A binder for this site on the regulatory protein AsnC from Burkholderiales must cover greasy side chains interspersed with arginines and lysines, whose long stems are nonpolar but whose charged tips need water or a polar partner. Every structure here is a model, and every verdict on binding is a prediction drawn from the modeled interface, not a measurement.

Target sequence: MDTLDQNLLGLLRADARMSVATLAKKLDVSRGTIDNRIRKLEERGIILGYTVRLRPEVETEDIVAWMSIAVEGHETRKIVSLLMGEPSVAGLHDTNGRWDLLAELRVPTIDQLSEVLDRLRTLKGIAATETSIHLKTFKAL

Starting minibinder, 88 residues: SIEREIEKVARFLREEYGLRNIKPKIEYYEYDIFVTLEATDKDGEQFEIFLRADRKTEKLKQANMVDENNNFRPLAVLYGDRIVYIPR

Computed backbone of the complex, before any changes:
């Protein structure tokens, strides 16, 4: 990945709907170059996808939960790798204290949350979990 | 098959990262197959590679590599319905 790709990604991070014409002008390359670079970044899995951020009032229906995980022995790497691939895991962090990991879960329904938790709890190497479901959000960053 | 998927990842590791001595361990779960590959580079640094595949189709869904310093690097991810290998 070269300097042009890095600059292109930076512009897209700020505004993913920036036109190809504007991108080409800002990066001093042809529109065709921009189109090809974006396509290749998508095909190579550098760009995994695009999304929208919504106002909280319009944001509907995701159940959000924080799951603390204690991992036994040397299984932490396996558990991290598995959780990195779980679509419902929106964030994953190494933590200090009695817990080893904190996973931030987002799913559309409580049934789907239950299915995710059941699946994760049966994995070898998990010593304990504690899940806190967000009921109302009073302030978000 | 899961064996074919493991060979694809192993070939990618040898070609892209120069890894050798690749040893798999396969675990079957209800919805997934997990494979742990142990490997080393020419300097003797140890790597673990974690694969996840669909239990029914046995097609690869994800692969990550972890070095001795706990740096996780994605090797393969799903893009739409296709697995995409991420070059070094």

The binder lays its strands against a mostly helical patch centered on target Arg77, Lys78, Ser81 and Leu82. Each design alters the parent, the best sequence so far. Substitutions are always in the binder, and target residues are marked as such.

Phe50 to Met with Phe72 to Leu ranks worse than the parent. Phe50, on strand 3, lies against target Arg77, Lys78 and Ser81, while Phe72, on strand 5, covers target Arg77, Val80, Ser81 and Met84. The variant has no reliable pose, perhaps because neither replacement offers a broad, flat face.

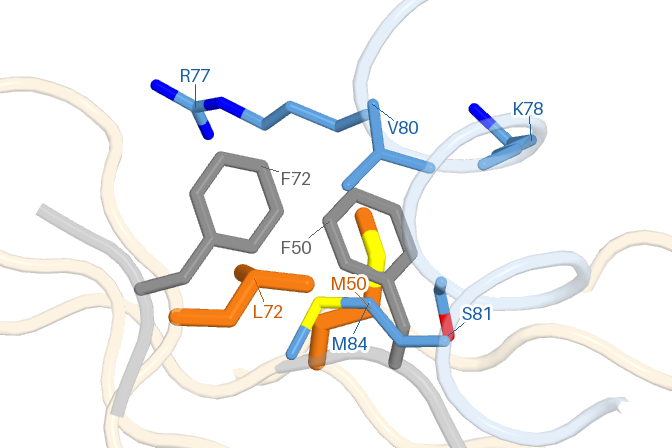
Phe50 to Met and Phe72 to Leu near target Arg77, Lys78, Val80, Ser81 and Met84, with old side chains gray, new ones orange and target residues blue. In every panel, a dashed line is a polar contact in that particular model; a bond that most other predictions lack is treated as absent in the text.

Phe34 to Asn with Val77 to Ile scores below the parent. Phe34, on strand 2, rests on target Leu82, whereas Val77, on strand 5, only grazes target Leu48. The new placement is uncertain, but a small amide is plausibly a poor partner for leucine.

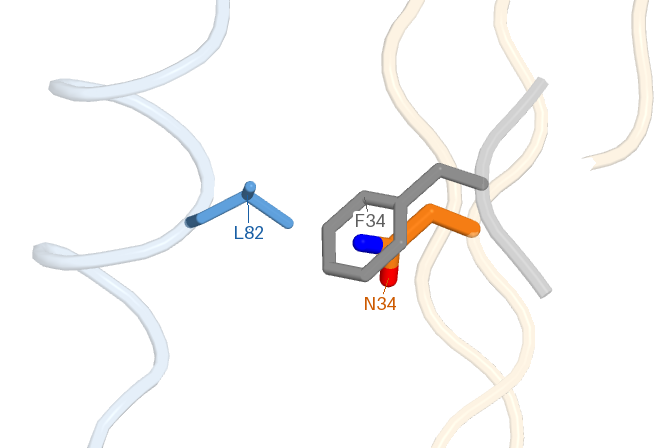
Phe34 to Asn beside target Leu82.

Arg52 to Lys with Phe72 to Leu is predicted to diminish binding sharply. Arg52, on strand 3, hydrogen-bonds to the backbone of target Gly85, which the shorter lysine might not reach. The ring at 72 is also gone, and no trustworthy pose shows which matters.

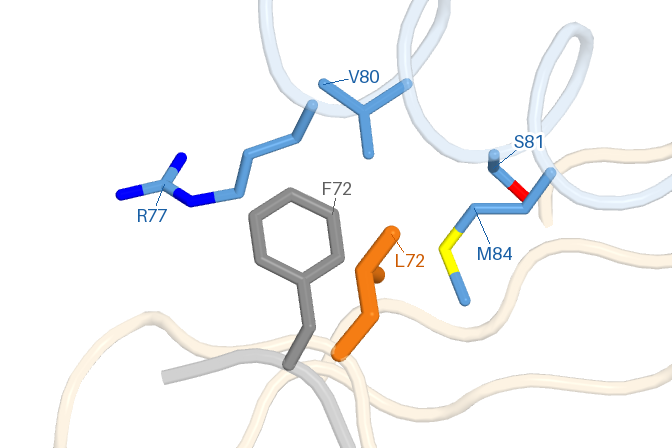
Phe72 to Leu near target Arg77, Val80, Ser81 and Met84.

Combining Phe34 to Trp, Phe50 to Leu, Tyr85 to Glu and Ile86 to Tyr ranks far worse. Tyr85, on strand 6, and the following loop residue Ile86 merely brush the target around its Arg44. Resizing the two interface rings seems the likelier cause, though the model settles on no clear arrangement.

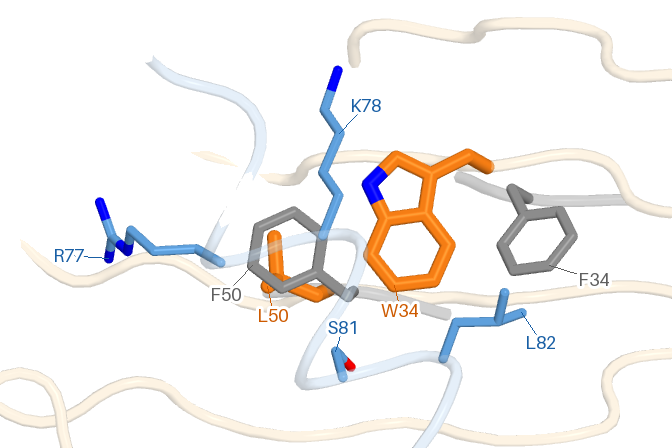
Phe34 to Trp and Phe50 to Leu near target Arg77, Lys78, Ser81 and Leu82.

Phe34 to Leu, Glu48 to Arg, Phe50 to Ile and Glu68 to Lys together are predicted to destabilize the complex greatly. In the parent, Glu48 on strand 3 forms a salt bridge with target Arg77, which the backbone of loop residue Glu68 also hydrogen-bonds. Docking becomes uncertain, plausibly because two rings vanish and two positive charges arrive near an arginine.

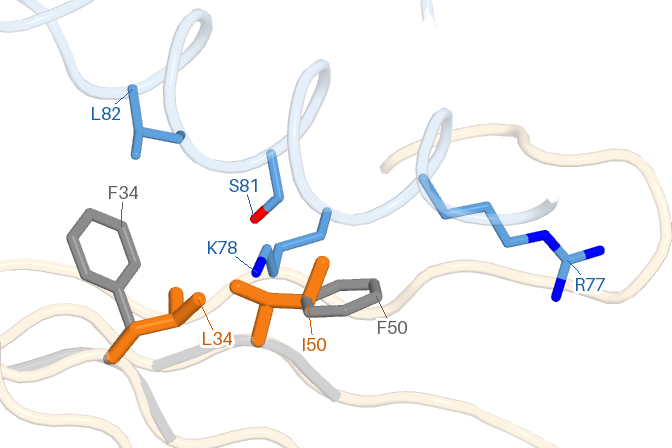
Phe50 to Ile and Phe34 to Leu, overlaid on the parent's pose, near target Arg77, Lys78, Ser81 and Leu82.

The design with Gln62 to Val, Asn64 to Thr, Asp67 to Thr and Phe72 to Lys scores far below the parent. On strand 4, Gln62 and Asn64 hydrogen-bond to target Ser81, and the Asp67 backbone to target Arg77. No dependable pose emerges. Shorter side chains may miss the serine, and lysine would bring charge to a nonpolar patch.

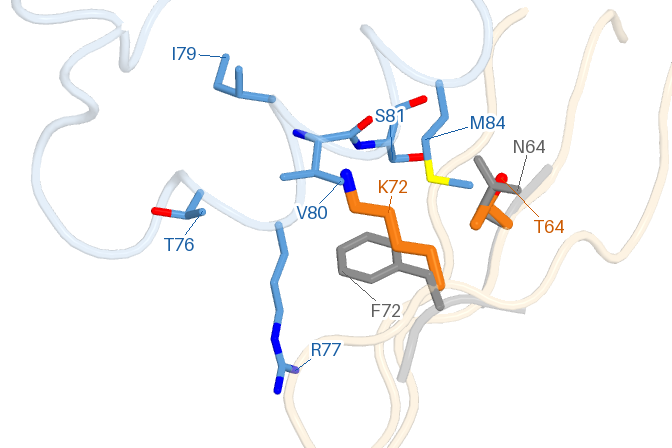
Phe72 to Lys and Asn64 to Thr, overlaid on the parent's pose, near target Arg77, Val80, Ser81 and Met84.

Glu27 to Gln with Asp67 to Ser ranks far worse. Glu27, on strand 1, forms salt bridges with target Lys78 and Lys124 that glutamine cannot make. The variant cannot be placed with confidence, but removing two acids probably weakens attraction to this basic surface.

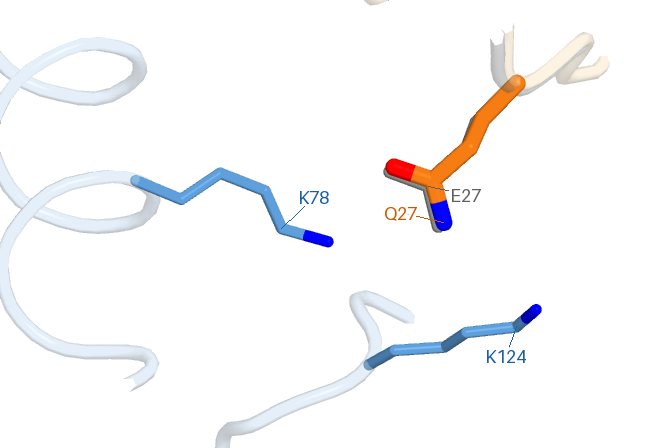
Glu27 to Gln, overlaid on the parent's pose, near target Lys78 and Lys124.

Asn70 to Arg with Phe72 to Leu is predicted to diminish binding. Asn70, on strand 5, hydrogen-bonds to target Arg77, which another arginine could repel. The pose is again unresolved. Leucine at 72 keeps appearing in poorer designs, though never alone.

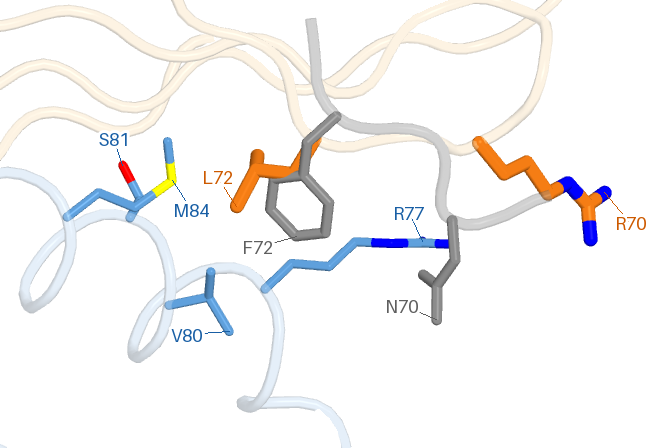
Phe72 to Leu and Asn70 to Arg near target Arg77, Val80, Ser81 and Met84.

Asp32 to Tyr with Val77 to Arg is predicted to boost binding greatly, and becomes the parent. Asp32, on strand 2, has no lasting contact, but tyrosine reaches target Leu82 and Leu123 and hydrogen-bonds to the backbone of target Lys124. Neighboring loop residue Tyr31 settles on target Thr122, while Glu68 loses its backbone bond. The binder's new Arg77 finds no steady partner, so Tyr32 is the likelier contributor, although neither is tested alone.

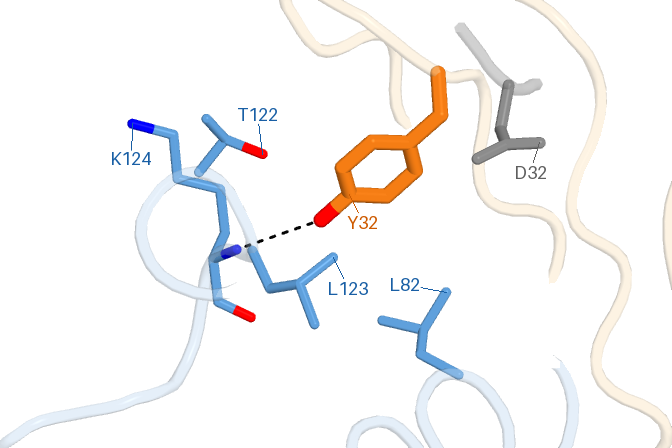
Asp32 to Tyr near target Leu82, Thr122, Leu123 and Lys124.

Glu48 to Gln with Phe50 to Tyr scores far below this new parent. The salt bridge to target Arg77 becomes a hydrogen bond, while Tyr50 keeps the old ring's partners. Farther off, Tyr32 leaves target Leu123 and Tyr31 shifts from target Thr122 to Arg119. Either the lost charge or the altered packing could be responsible.

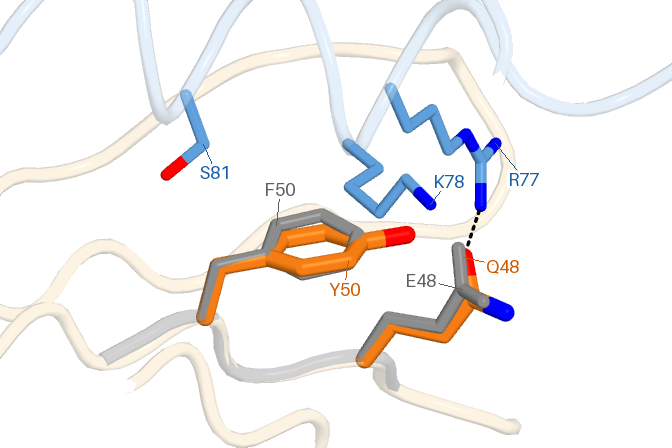
Phe50 to Tyr and Glu48 to Gln near target Arg77, Lys78 and Ser81, with the parent overlaid on the new pose.

Tyr31 to Phe, Tyr32 to Phe, Glu48 to Gln and Glu68 to Arg jointly rank far worse. Phe31 makes no steady contact, and Phe32 keeps target Leu82 but loses target Leu123 and the backbone bond. Position 68 still only skims target Arg77. The hydroxyls may help seat both rings, but the salt bridge from 48 is lost too.

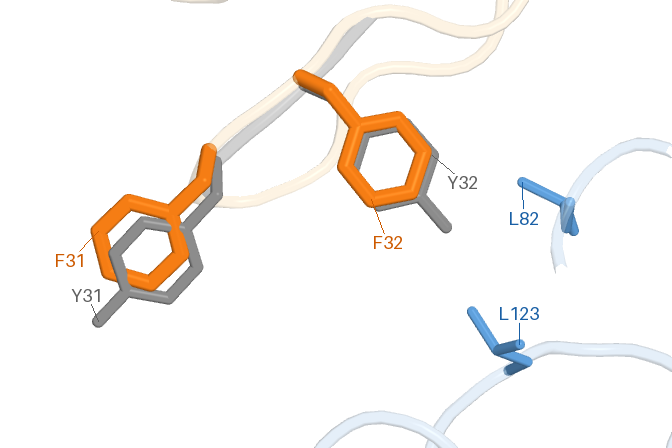
Tyr32 to Phe and Tyr31 to Phe near target Leu82 and Leu123, with the parent overlaid on the new pose.

Tyr29 to Glu, Phe34 to Ile, Arg52 to Phe and Phe72 to Tyr are predicted to stabilize the complex, and all carry forward. Loop residue Tyr29 simply leans on target Lys124, whereas glutamate adds a bond to that residue's backbone and a salt bridge to target Lys78. Ile34 keeps target Lys78 but gives up target Leu82. Where Arg52 now touches only that leucine, Phe52 spans target Lys78, Ser81 and Leu82, perhaps compensating for the smaller Ile34. Tyr72 preserves the old contacts, and Tyr32 switches its hydrogen bond to target Arg119. Credit cannot be divided among the four.

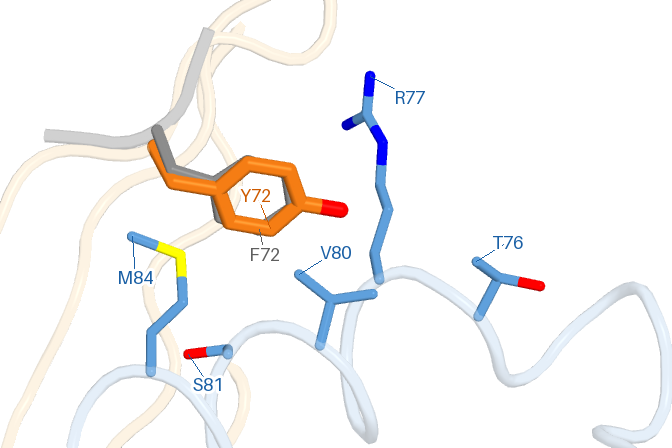
Phe72 to Tyr near target Arg77, Val80, Ser81 and Met84.

With Glu29 to Ala, Ile34 to Asp, Phe52 to Tyr and Glu68 to Gln, the design scores far below the parent. Ala29 loses touch with both target lysines. Asp34 gains a salt bridge to target Lys78, Tyr52 trades packing on that lysine for a bond to its backbone, and Gln68 remains marginal. The new polar contacts apparently cannot repay the loss of Glu29 and the cost of partly burying polar groups.

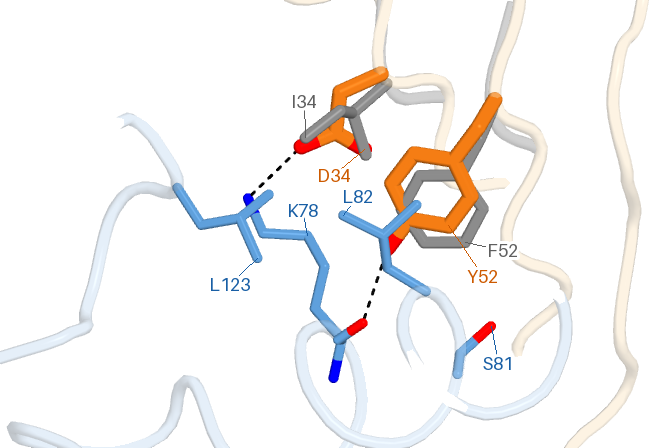
Phe52 to Tyr and Ile34 to Asp near target Lys78, Ser81, Leu82 and Leu123.

Glu27 to Lys, Glu48 to Asp, Gln62 to Glu and Val66 to Pro are predicted to destabilize the complex severely. The parent's glutamates pair with target Lys78 and Arg77, Gln62 bonds to the backbone of target Leu82, and Val66 on strand 4 rests against target Arg77. No credible pose remains. Charge reversal, shorter reach, a lost hydrogen-bond donor and a proline-distorted strand are all possible causes.

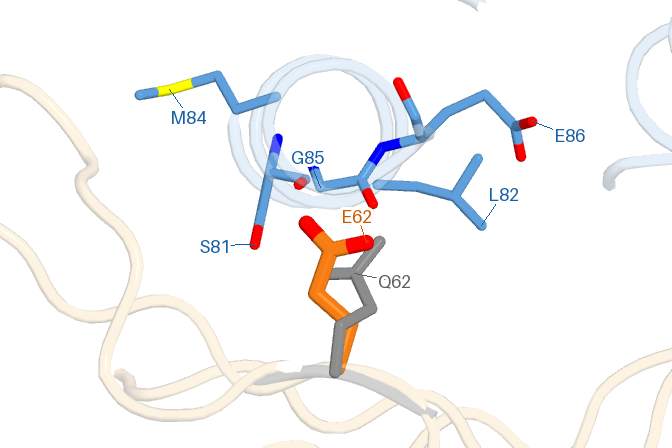
Gln62 to Glu, overlaid on the parent's pose, near target Ser81, Leu82, Gly85 and Glu86.

Glu29 to Ile, Phe52 to Met, Val66 to Ile and Arg77 to Phe rank far worse. Ile29 lies along target residues 122 to 124 without glutamate's polar bonds, Met52 retains only target Leu82, and Tyr32 slips off both target leucines. Ile66 keeps its partner, while binder position 77 moves from target Gly85 to target Leu48. Nonpolar contact at 29 seems a poor exchange for charge pairing.

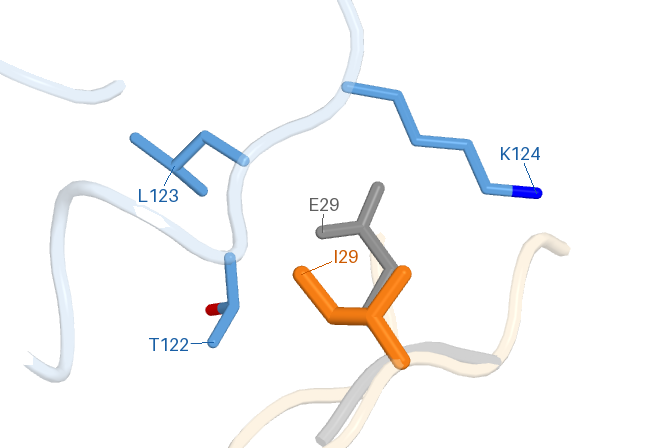
Glu29 to Ile near target Thr122, Leu123 and Lys124, with the parent overlaid on the new pose.

Glu29 to Tyr, Phe52 to Arg, Asn64 to Asp and Tyr72 to Phe are predicted to diminish binding steeply. Tyr29 packs but loses the salt bridge. Arg52 pairs with target Glu86 yet uncovers target Lys78 and Ser81, and Phe72 keeps the same neighbors. Asp64 forfeits both of asparagine's hydrogen bonds to target Ser81, which may add to the cost of the three reversions.

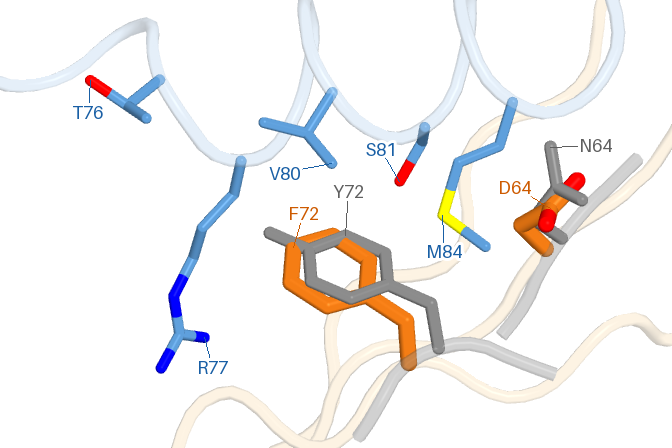
Tyr72 to Phe and Asn64 to Asp near target Arg77, Val80, Ser81 and Met84.

Glu48 to Leu with Asn70 to Asp scores about level with the parent, and is not kept. Leu48 hardly reaches target Arg77, but Asp70 upgrades a hydrogen bond to a salt bridge with it. The Glu27 salt bridge and Asp67 backbone bond also disappear. This suggests that the arginine can take its acidic partner from either position.

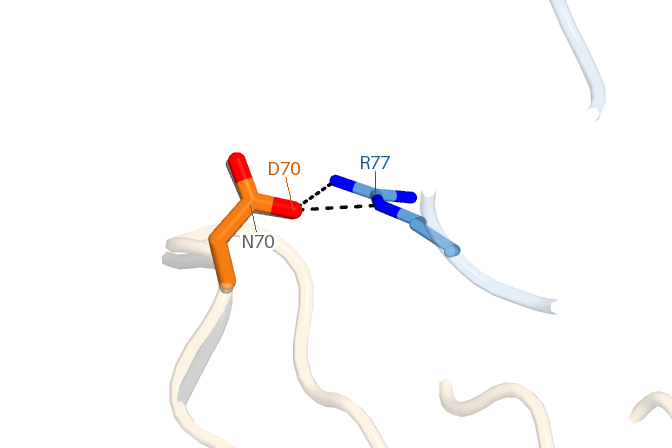
Asn70 to Asp beside target Arg77.

The best design overall carries Glu29, Tyr32, Ile34, Phe52, Tyr72 and Arg77. It ranks far better than the start, and its modeled interface is confident.

Final sequence: SIEREIEKVARFLREEYGLRNIKPKIEYEEYYIIVTLEATDKDGEQFEIFLFADRKTEKLKQANMVDENNNYRPLARLYGDRIVYIPR

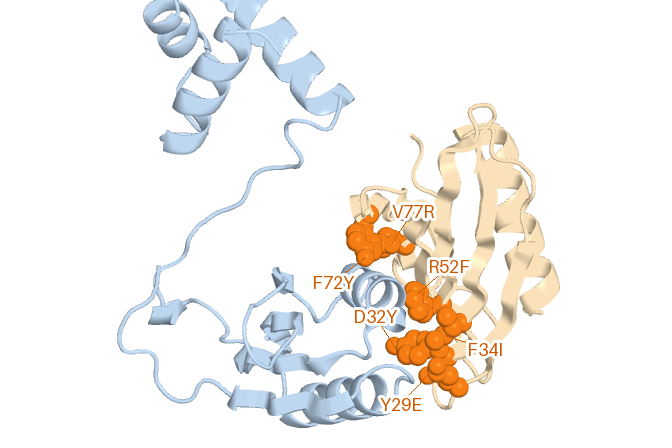
The final complex, target pale blue and binder pale orange, with side chains that differ from the start as orange spheres.

For this target, the predictions favor aromatic rings at binder positions 50, 52 and 72, covering the helix from target Arg77 to Met84, and tyrosines at 31 and 32 reaching target Thr122, Leu123 and Arg119. Around these, they favor glutamates at 27 and 29 for target Lys78, an acid at 48 or 70 for target Arg77, and amides at 62 and 64 for hydrogen bonds to target Ser81 and Leu82. Isoleucine suffices at 34 alongside Phe52. They disfavor replacing the central rings with nonaromatic side chains, removing acids without compensation, and aiming positive charge at the target's arginines and lysines. Because every design combines substitutions, each preference remains an inference.